# A nanobody at the edge of a methyltransferase domain

The target is a methyltransferase type 11 domain-containing protein, possibly just one domain of it. The site is a short beta strand and the loop leading into it, and the binder is a nanobody.

Target sequence: MNTAASHALGYPYFPYYPVVLDILRSRLAGRVLDAPCNRGWLGDMVRPATGRDVELDGIGPAGLPASANGYRRLTVHDLETPLPAAVPYDAVVCSEAIHLASNPGLLVRGFHDALRPGGTLVLTTPNAGRVRVRLRALLRGVHVDPWSAAARTEGALFPLGFAQLHQLLAHHGFHDITLHSVAETRQGRWLDHLLAWPARRYCRARLKHAQDEDSRHFWRQAGSEPSAHGNWLVVSARRPGER

Starting nanobody: QVQLQESGGGLVAAGGSLRLSCAASGNLFGIHNMGWYRQAPGKERELVASILRSGDSVYADSVKGRFTISRDNAKNTVYLAMASLKPEDTAVYYCAARRSDDPNVISNEAEDYDYWGQGTQVTVSS

A model of the two together, with the target as the first chain:
Amino acid sequence: MNTAASHALGYPYFPYYPVVLDILRSRLAGRVLDAPCNRGWLGDMVRPATGRDVELDGIGPAGLPASANGYRRLTVHDLETPLPAAVPYDAVVCSEAIHLASNPGLLVRGFHDALRPGGTLVLTTPNAGRVRVRLRALLRGVHVDPWSAAARTEGALFPLGFAQLHQLLAHHGFHDITLHSVAETRQGRWLDHLLAWPARRYCRARLKHAQDEDSRHFWRQAGSEPSAHGNWLVVSARRPGER
Amino acid sequence: QVQLQESGGGLVAAGGSLRLSCAASGNLFGIHNMGWYRQAPGKERELVASILRSGDSVYADSVKGRFTISRDNAKNTVYLAMASLKPEDTAVYYCAARRSDDPNVISNEAEDYDYWGQGTQVTVSS
Repeated sequence: MNTAASHALGYPYFPYYPVVLDILRSRLAGRVLDAPCNRGWLGDMVRPATGRDVELDGIGPAGLPASANGYRRLTVHDLETPLPAAVPYDAVVCSEAIHLASNPGLLVRGFHDALRPGGTLVLTTPNAGRVRVRLRALLRGVHVDPWSAAARTEGALFPLGFAQLHQLLAHHGFHDITLHSVAETRQGRWLDHLLAWPARRYCRARLKHAQDEDSRHFWRQAGSEPSAHGNWLVVSARRPGER
Repeated sequence: QVQLQESGGGLVAAGGSLRLSCAASGNLFGIHNMGWYRQAPGKERELVASILRSGDSVYADSVKGRFTISRDNAKNTVYLAMASLKPEDTAVYYCAARRSDDPNVISNEAEDYDYWGQGTQVTVSS
């Protein structure tokens, strides 16, 4: 799928789409929840990309997606309220929504409960941990002017870097929390790499002194290229298995 | 124990318009999701549009922007306004209804619909 093809279907193409699809393929997901289903991109792409007859359900607020193809069922639901009970899913995809939720903990808990034991949550969100975003916050004392037009239309209620997203997921019982790289034009901006170097050095030092595998896994990712420079965080996490 | 009666089909020139109606009667408890399917000669039955009592609706990509589904809950009637009709829209149009406990779920699977009308022919001449 390219940019022109996705625009004809009524949604933009984002570079993280292949990453989400690869996660779903590698997990052999059979029943998937798209929460929120947004404009329906997953419905068009999941079966061609995974080569599987995925049973895809969508959920979201009133004004259902412009592209409904590929969804078995669509549920009108306000994601600011608890998710309705359903047959457990192998995977849940939450793209571009967690940072806009007024209660992201409620949403993450709902995803945990919607998954079968051992199921996989896949989240995407704009990366508030990018070095330029962090520098802007340092110099201004705030992440975003709450009265700006950009904040009202594009801004996050809860700007999330990898560390904050990891803690949110871990608090609600997820493990194997993995940050994925997105192939995007990361033009050779050596200045960005220079500006990010103190934070990455700090993370490397914490990694060197880490006492257990969970801590090492966290610090390796917190100091990684996707964490410091990526435009989006694409994170997978597992609901614990019964064994 | 639900009866669905379609009306409004017919012959129309390409670019023209039609409005289909589907009146539901009988025991309508739990009937929240209603919709229109169509079947062209030699083809499988496919979703055209579906709607909840709330008015929330979905469309097949082939008809989006040209067709509008609506309902009058007081009359238990669902409408399909079809505009900019093309010869490819020629088919038998079926009204369908689904009984469920959850009023907010639209199903796009034909096998989930419990009740079907007899169908109304729509023919678009070139």

Numbering runs sequentially along each chain and follows no antibody scheme. The target's loop spans Ala62 to Arg72, and its strand Arg73 to Val76. All structures and binding effects here are computed, not measured. Each round makes replacements in the template, the best nanobody so far.

## CDR2 and the target's loop

In CDR2, Asp56 rests against the target's Ala62 and Val76 and hydrogen-bonds to its Gly63 backbone, while Ser57 has no lasting contact. Would you expect phenylalanine in place of each to help? No, predicted engagement is about the same, and the template stays. Phe56 keeps only Val76, Phe57 finds no steady partner, and the binder's Asp61 loses its hydrogen bond to the target's Asn69. Those polar contacts seem dispensable here.

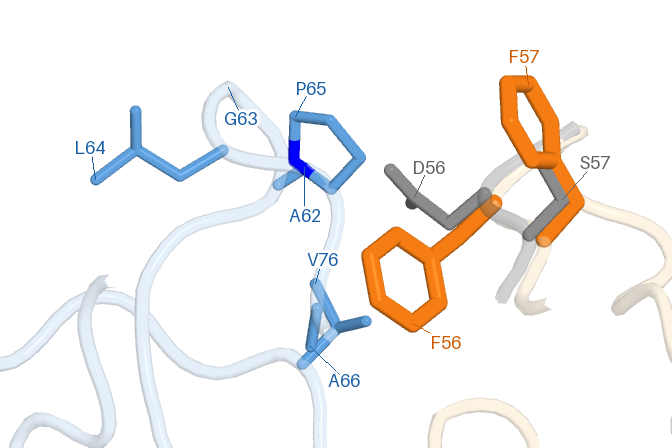
Phenylalanine in place of Asp56 and Ser57 near the target's Ala62, Gly63 and Val76, with old side chains gray, new ones orange and target residues blue. Throughout, dashed lines are the polar contacts of just the one model drawn; the discussion ignores those that don't recur across predictions.

Val58 leans on the target's Ala68, and in CDR3 Asn108 hydrogen-bonds to the backbone of the target's Tyr71 and Arg72. Does glycine in place of Val58, with glutamate in place of Asn108, do anything to binding? Yes, it greatly weakens predicted binding, and no reliable pose emerges. Glycine gives up packing, and glutamate brings a charge near backbone carbonyls; either could be responsible.

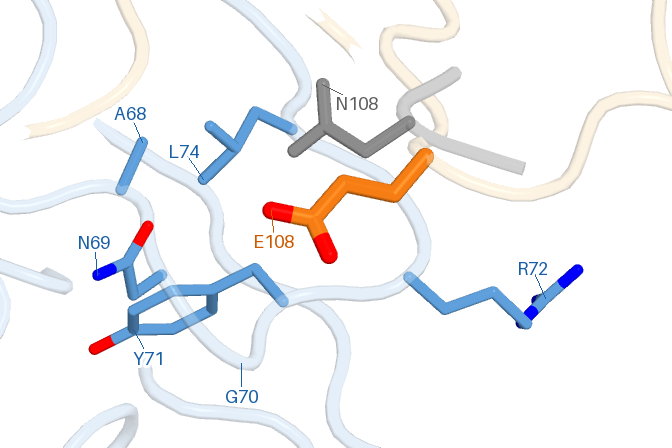
Glutamate in place of Asn108, overlaid on the template's pose near the target's Tyr71 and Arg72.

## CDR3 along the strand

Val105 lies against the target's Arg73 and Thr75, and Asp112 forms a salt bridge with that arginine. If you tried threonine in place of Val105 and glutamate in place of Asp112, what would you anticipate? A predicted improvement, and this becomes the template. Thr105 keeps valine's branched shape against Arg73 and adds a hydrogen bond to Thr75. The longer Glu112 reaches Arg72 as well as Arg73. Both may contribute.

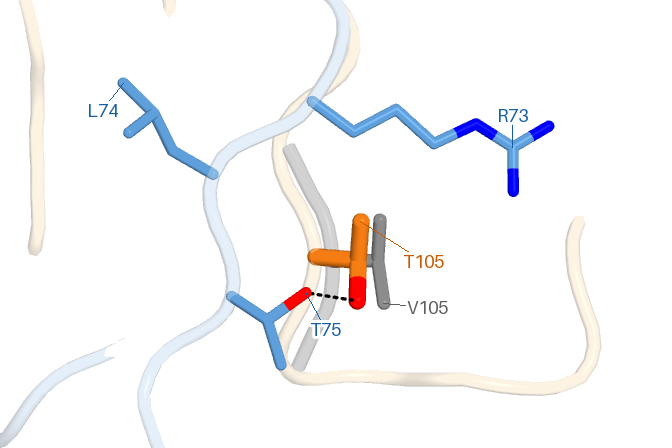
Threonine in place of Val105, beside the target's Arg73 and Thr75.

Ile106 pairs backbone to backbone with the target's Leu74, and Asn108 still bonds to its Tyr71 and Arg72. Should leucine in place of Ile106 and serine in place of Asn108 help? No, they are predicted to hinder engagement. The pairing survives, and Ser108 even adds a hydrogen bond to Arg72's backbone, so the contacts do not explain the decline.

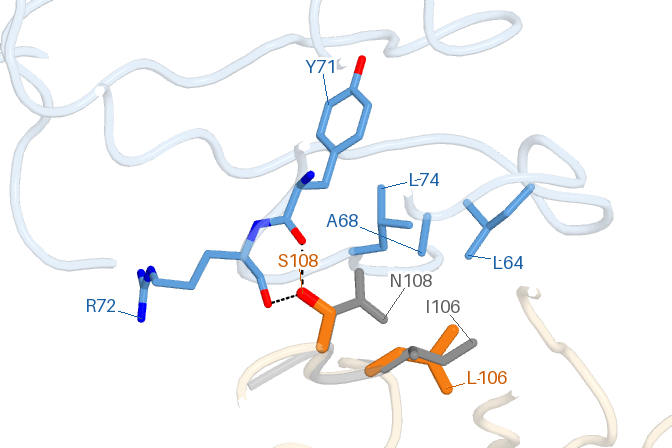
Serine in place of Asn108 and leucine in place of Ile106, near the target's Tyr71, Arg72 and Leu74.

Does methionine in place of Thr105, the partner of the target's Arg73 and Thr75, matter when combined with leucine in place of Ile106, opposite its Leu74? Yes, predicted binding falls sharply, with no dependable pose. Methionine lacks the hydroxyl, and both replacements remove beta-branched side chains, which generally favor an extended strand.

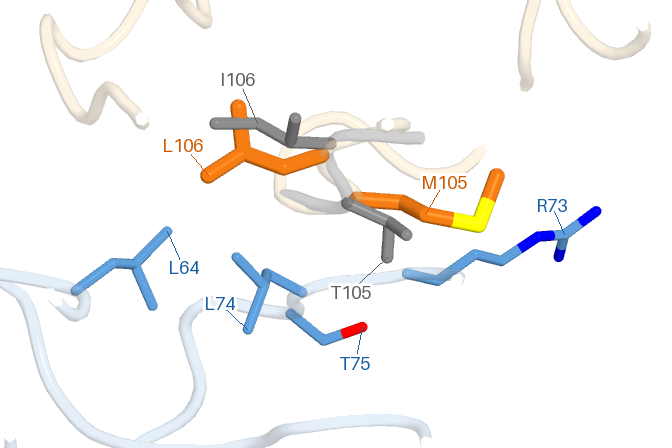
Leucine in place of Ile106 and methionine in place of Thr105, overlaid on the template's pose along the target's Arg73 to Thr75.

In this template, CDR2's Tyr59 makes backbone hydrogen bonds with the target's Ala66 and Ala68. What would you anticipate from leucine in place of Tyr59, with valine back in place of Thr105? A predicted decline. Leu59 preserves those bonds, but Val105 can only rest against the target's Thr75, and the binder's Val58 loses touch with the target's Leu74. The missing hydroxyl is a plausible cause, though it is not tested alone.

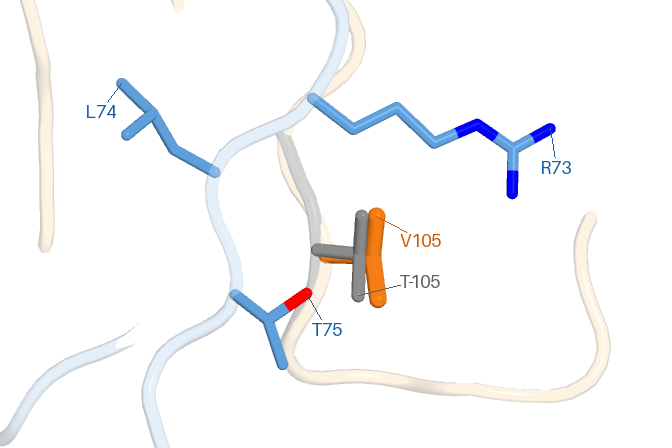
Valine in place of Thr105, beside the target's Arg73 and Thr75.

Asn104 nestles against the target's Val76 and pairs with its backbone, while Glu112 bridges its Arg72 and Arg73. Would aspartate in place of Asn104 and alanine in place of Glu112 help? No, they should badly hinder engagement, as the prediction settles on no trustworthy pose. Alanine cannot form salt bridges, and aspartate puts a charge beside a hydrophobic residue.

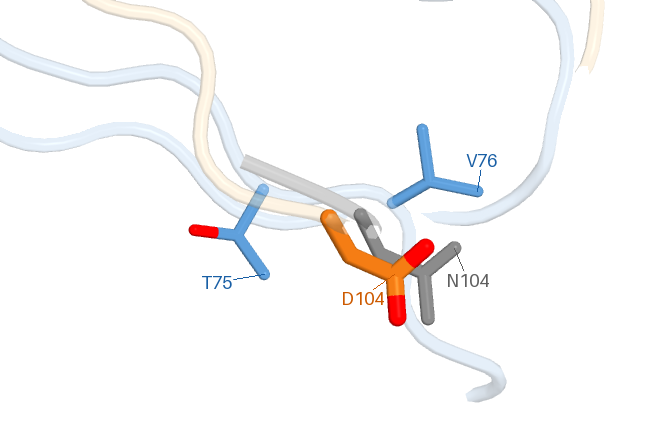
Aspartate in place of Asn104, overlaid on the template's pose near the target's Thr75 and Val76.

## Around the target's arginines

Ser57 only grazes the target's Pro65, and Glu109 lies against its Arg72 without a salt bridge. Does asparagine in place of Ser57, with valine in place of Glu109, change anything? Yes, it strengthens predicted binding, and both enter the template. Val109 still touches Arg72, and Asn57 has no regular partner, while the binder's Asp56 and Val58 let go of the target's Gly63 and Leu74. No new contact explains the gain; perhaps valine better suits the hydrocarbon stem of arginine.

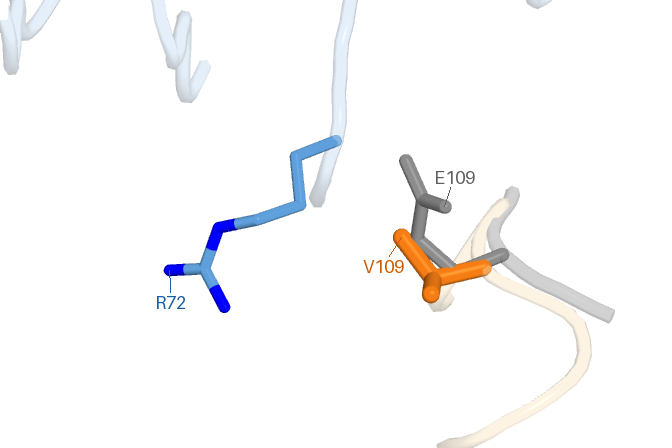
Valine in place of Glu109, beside the target's Arg72.

What would you anticipate from valine in place of Asn108, which bonds to the target's Tyr71 and Arg72, and aspartate in place of Glu112, which bridges its arginines? Essentially no predicted change, so the template stands. Val108 keeps the backbone pairing and settles against the target's Ala68, Tyr71 and Arg72, and the binder's Val58 regains Leu74. Asp112 reaches only Arg73, so better packing may offset a lost salt bridge.

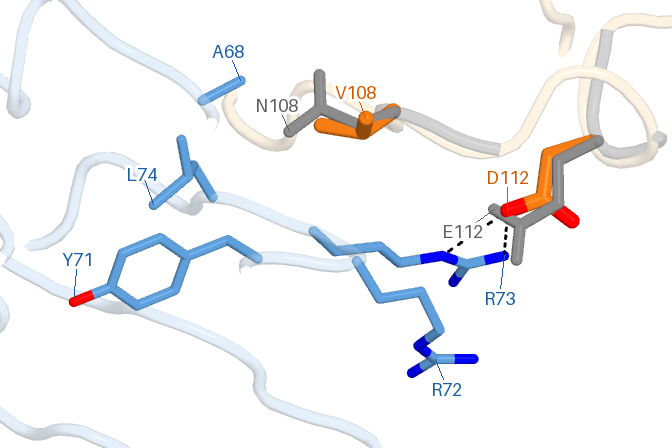
Valine in place of Asn108 and aspartate in place of Glu112, near the target's Tyr71, Arg72 and Arg73.

The binder's Arg98 sits near the target's Arg73, positive beside positive. Would glycine in place of Arg98 help, together with leucine in place of Asn108, the partner of the target's Tyr71 and Arg72? No, predicted engagement suffers. Gly98 has no steady contact, yet Leu108 meets the target's Tyr71, Arg72 and Leu74, and the binder's Glu112 now also leans on Arg73. These contacts look favorable, so one possibility is that glycine loosens the base of CDR3.

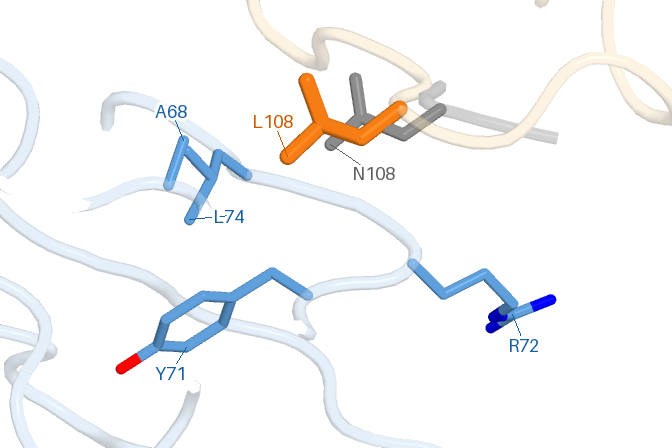
Leucine in place of Asn108, near the target's Tyr71, Arg72 and Leu74.

Does binding respond to asparagine in place of Thr105 and leucine in place of Glu112, giving up the hydroxyl at the target's Thr75 and the acid at its arginines? Yes, it is predicted to weaken greatly, with no convincing pose. Leucine cannot pair with a charge, and asparagine, though polar, lacks threonine's shape.

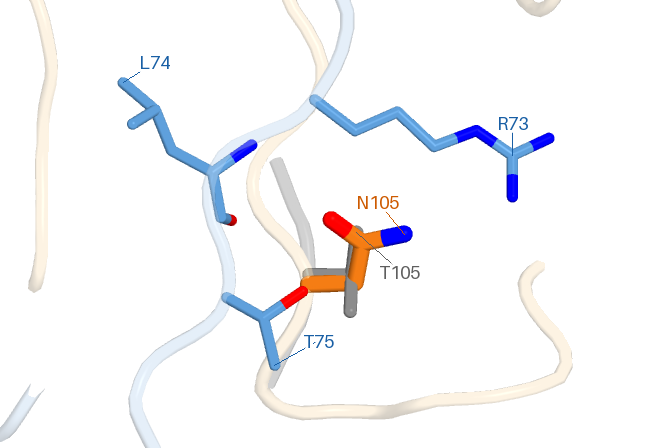
Asparagine in place of Thr105, overlaid on the template's pose near the target's Arg73 and Thr75.

Asn104 covers the target's Val76, and Val109 its Arg72. What might serine in place of Asn104 and alanine in place of Val109 bring? A predicted decline. Ser104 keeps its contacts and adds a hydrogen bond to Val76's backbone, but Ala109 hardly reaches Arg72. Lost packing may outweigh the extra bond.

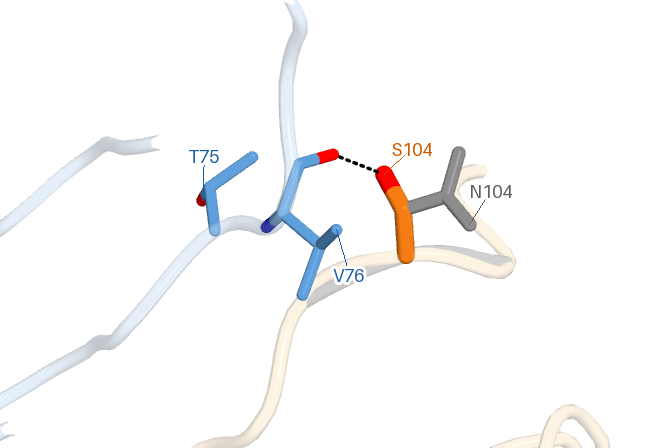
Serine in place of Asn104, beside the target's Thr75 and Val76.

## From the loop junction to the strand's far end

Tyr59 now merely brushes the target's Ala66 and Ala68, while Asn108 still bonds to its Tyr71 and Arg72. Would you expect leucine in place of each to help? Yes, it should, by the prediction, and this becomes the template. Leu59 makes no persistent contact. Leu108 keeps the backbone pairing with Arg72 and lies against the target's Tyr71 and Leu74, a plausible hydrophobic gain. Each leucine appeared earlier in a declining pair, which casts suspicion on those earlier partners, although the template has changed too.

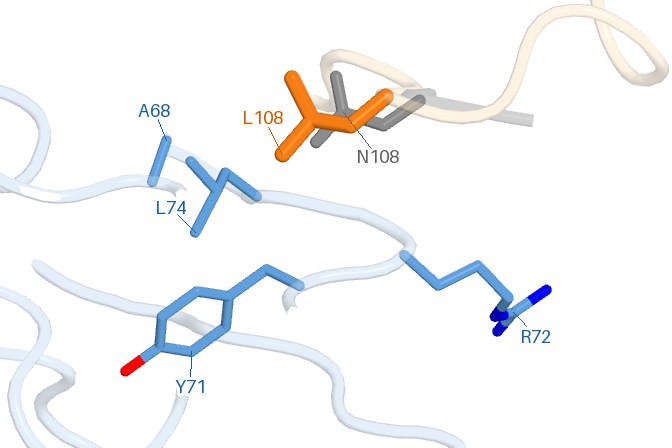
Leucine in place of Asn108, beside the target's Tyr71, Arg72 and Leu74.

Asp102 scarcely touches the target's Thr75, and Ser107 skims its arginines. Does asparagine in place of Asp102, with aspartate in place of Ser107, affect binding? Yes, predicted binding is far weaker. Yet Asp107 gains a salt bridge with the target's Arg73, the binder's Leu108 adds packing on Arg72, and Asn102 grazes the target's Thr75 and Pro84. The contacts leave this loss unexplained.

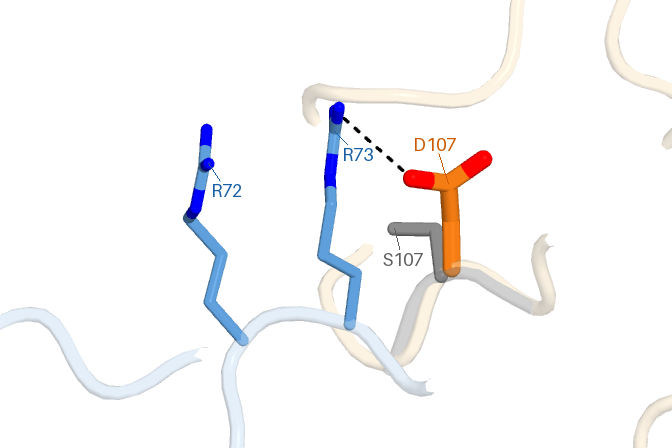
Aspartate in place of Ser107, near the target's Arg72 and Arg73.

CDR2's Leu52 lightly touches the target's Val76, and Glu112 holds its arginines. If you tried arginine in place of each, what would you anticipate? A steep predicted decline, without a credible pose. Arg112 would face positive charges where an acid attracted them, and Arg52 could also crowd Val76.

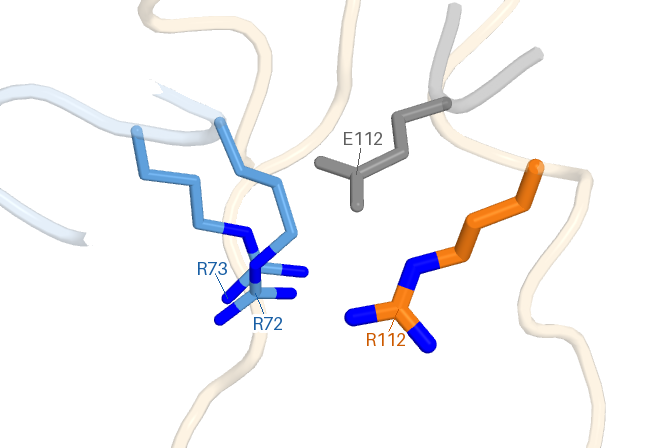
Arginine in place of Glu112, overlaid on the template's pose near the target's Arg72 and Arg73.

Would tyrosine in place of Asn104, against the target's Val76, and isoleucine in place of Leu108, against its Tyr71 and Leu74, help? No, they are predicted to hinder engagement severely. Both keep their backbone pairing and Tyr104 still touches Val76, but Ile108 trades Leu74 for the target's Ala68 and Arg72. In the framework, Asp61 switches from the target's Asn69 to Ser67, and Lys64 loses its bond to the target's Ala66. The binder may sit differently, and since valine made the same contacts at 108 without apparent harm, the bulky tyrosine is suspect.

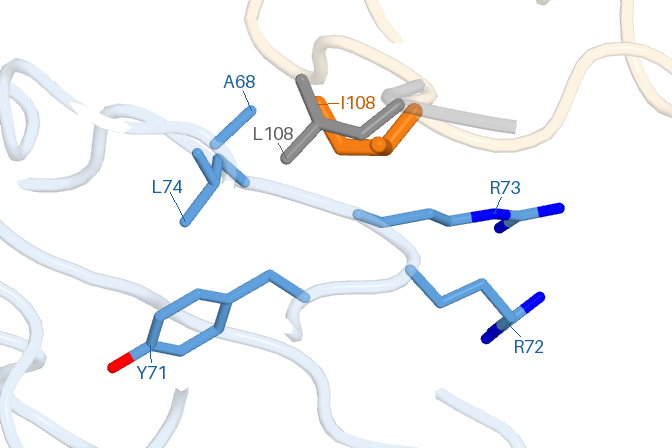
Isoleucine in place of Leu108, near the target's Ala68, Tyr71, Arg72 and Leu74.

Does threonine in place of Ile106, paired with the target's Leu74, and lysine in place of Glu112, bridging its arginines, alter binding? Yes, predicted binding drops greatly, and the pose is uncertain. Charge reversal is a likely cause, though the more polar Thr106 may contribute.

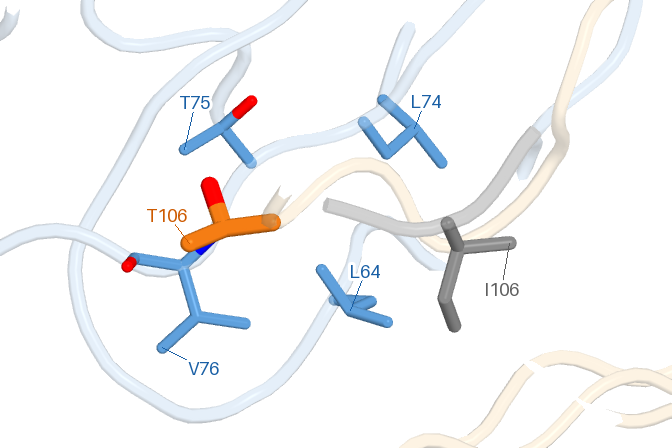
Threonine in place of Ile106, overlaid on the template's pose near the target's Leu64 and Leu74.

## The whole interface

The best design carries Asn57, Leu59, Thr105, Leu108, Val109 and Glu112. It is predicted to bind far better than the starting nanobody, with a confidently modelled interface.

Final nanobody: QVQLQESGGGLVAAGGSLRLSCAASGNLFGIHNMGWYRQAPGKERELVASILRSGDNVLADSVKGRFTISRDNAKNTVYLAMASLKPEDTAVYYCAARRSDDPNTISLVAEEYDYWGQGTQVTVSS

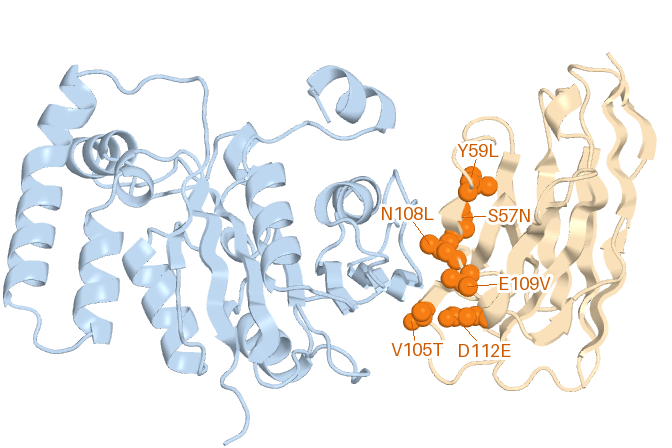
The final complex, with the target pale blue, the binder pale orange and side chains that differ from the start as orange spheres.

The predictions favor a CDR3 that runs alongside the target's strand, with binder positions 104, 106 and 108 pairing backbone to backbone with Val76, Leu74 and Arg72. The preferred side chains are asparagine at 104, threonine at 105 to hydrogen-bond with Thr75, isoleucine at 106, leucine at 108 against Tyr71 and Leu74, and valine at 109 against Arg72. Position 112 calls for an acid, preferably glutamate, which reaches Arg72 and Arg73. The binder's Asp56, Val58, Asp61 and Lys64 add peripheral contacts, mostly to the loop.

Above all, the predictions argue against a neutral or positive residue at 112, since every such variant loses its reliable pose. They also discourage glycine at 58 or 98, a bulky ring at 104, and assuming that any extra hydrogen bond or salt bridge must help. Because replacements always come in pairs, each single-position preference remains an inference.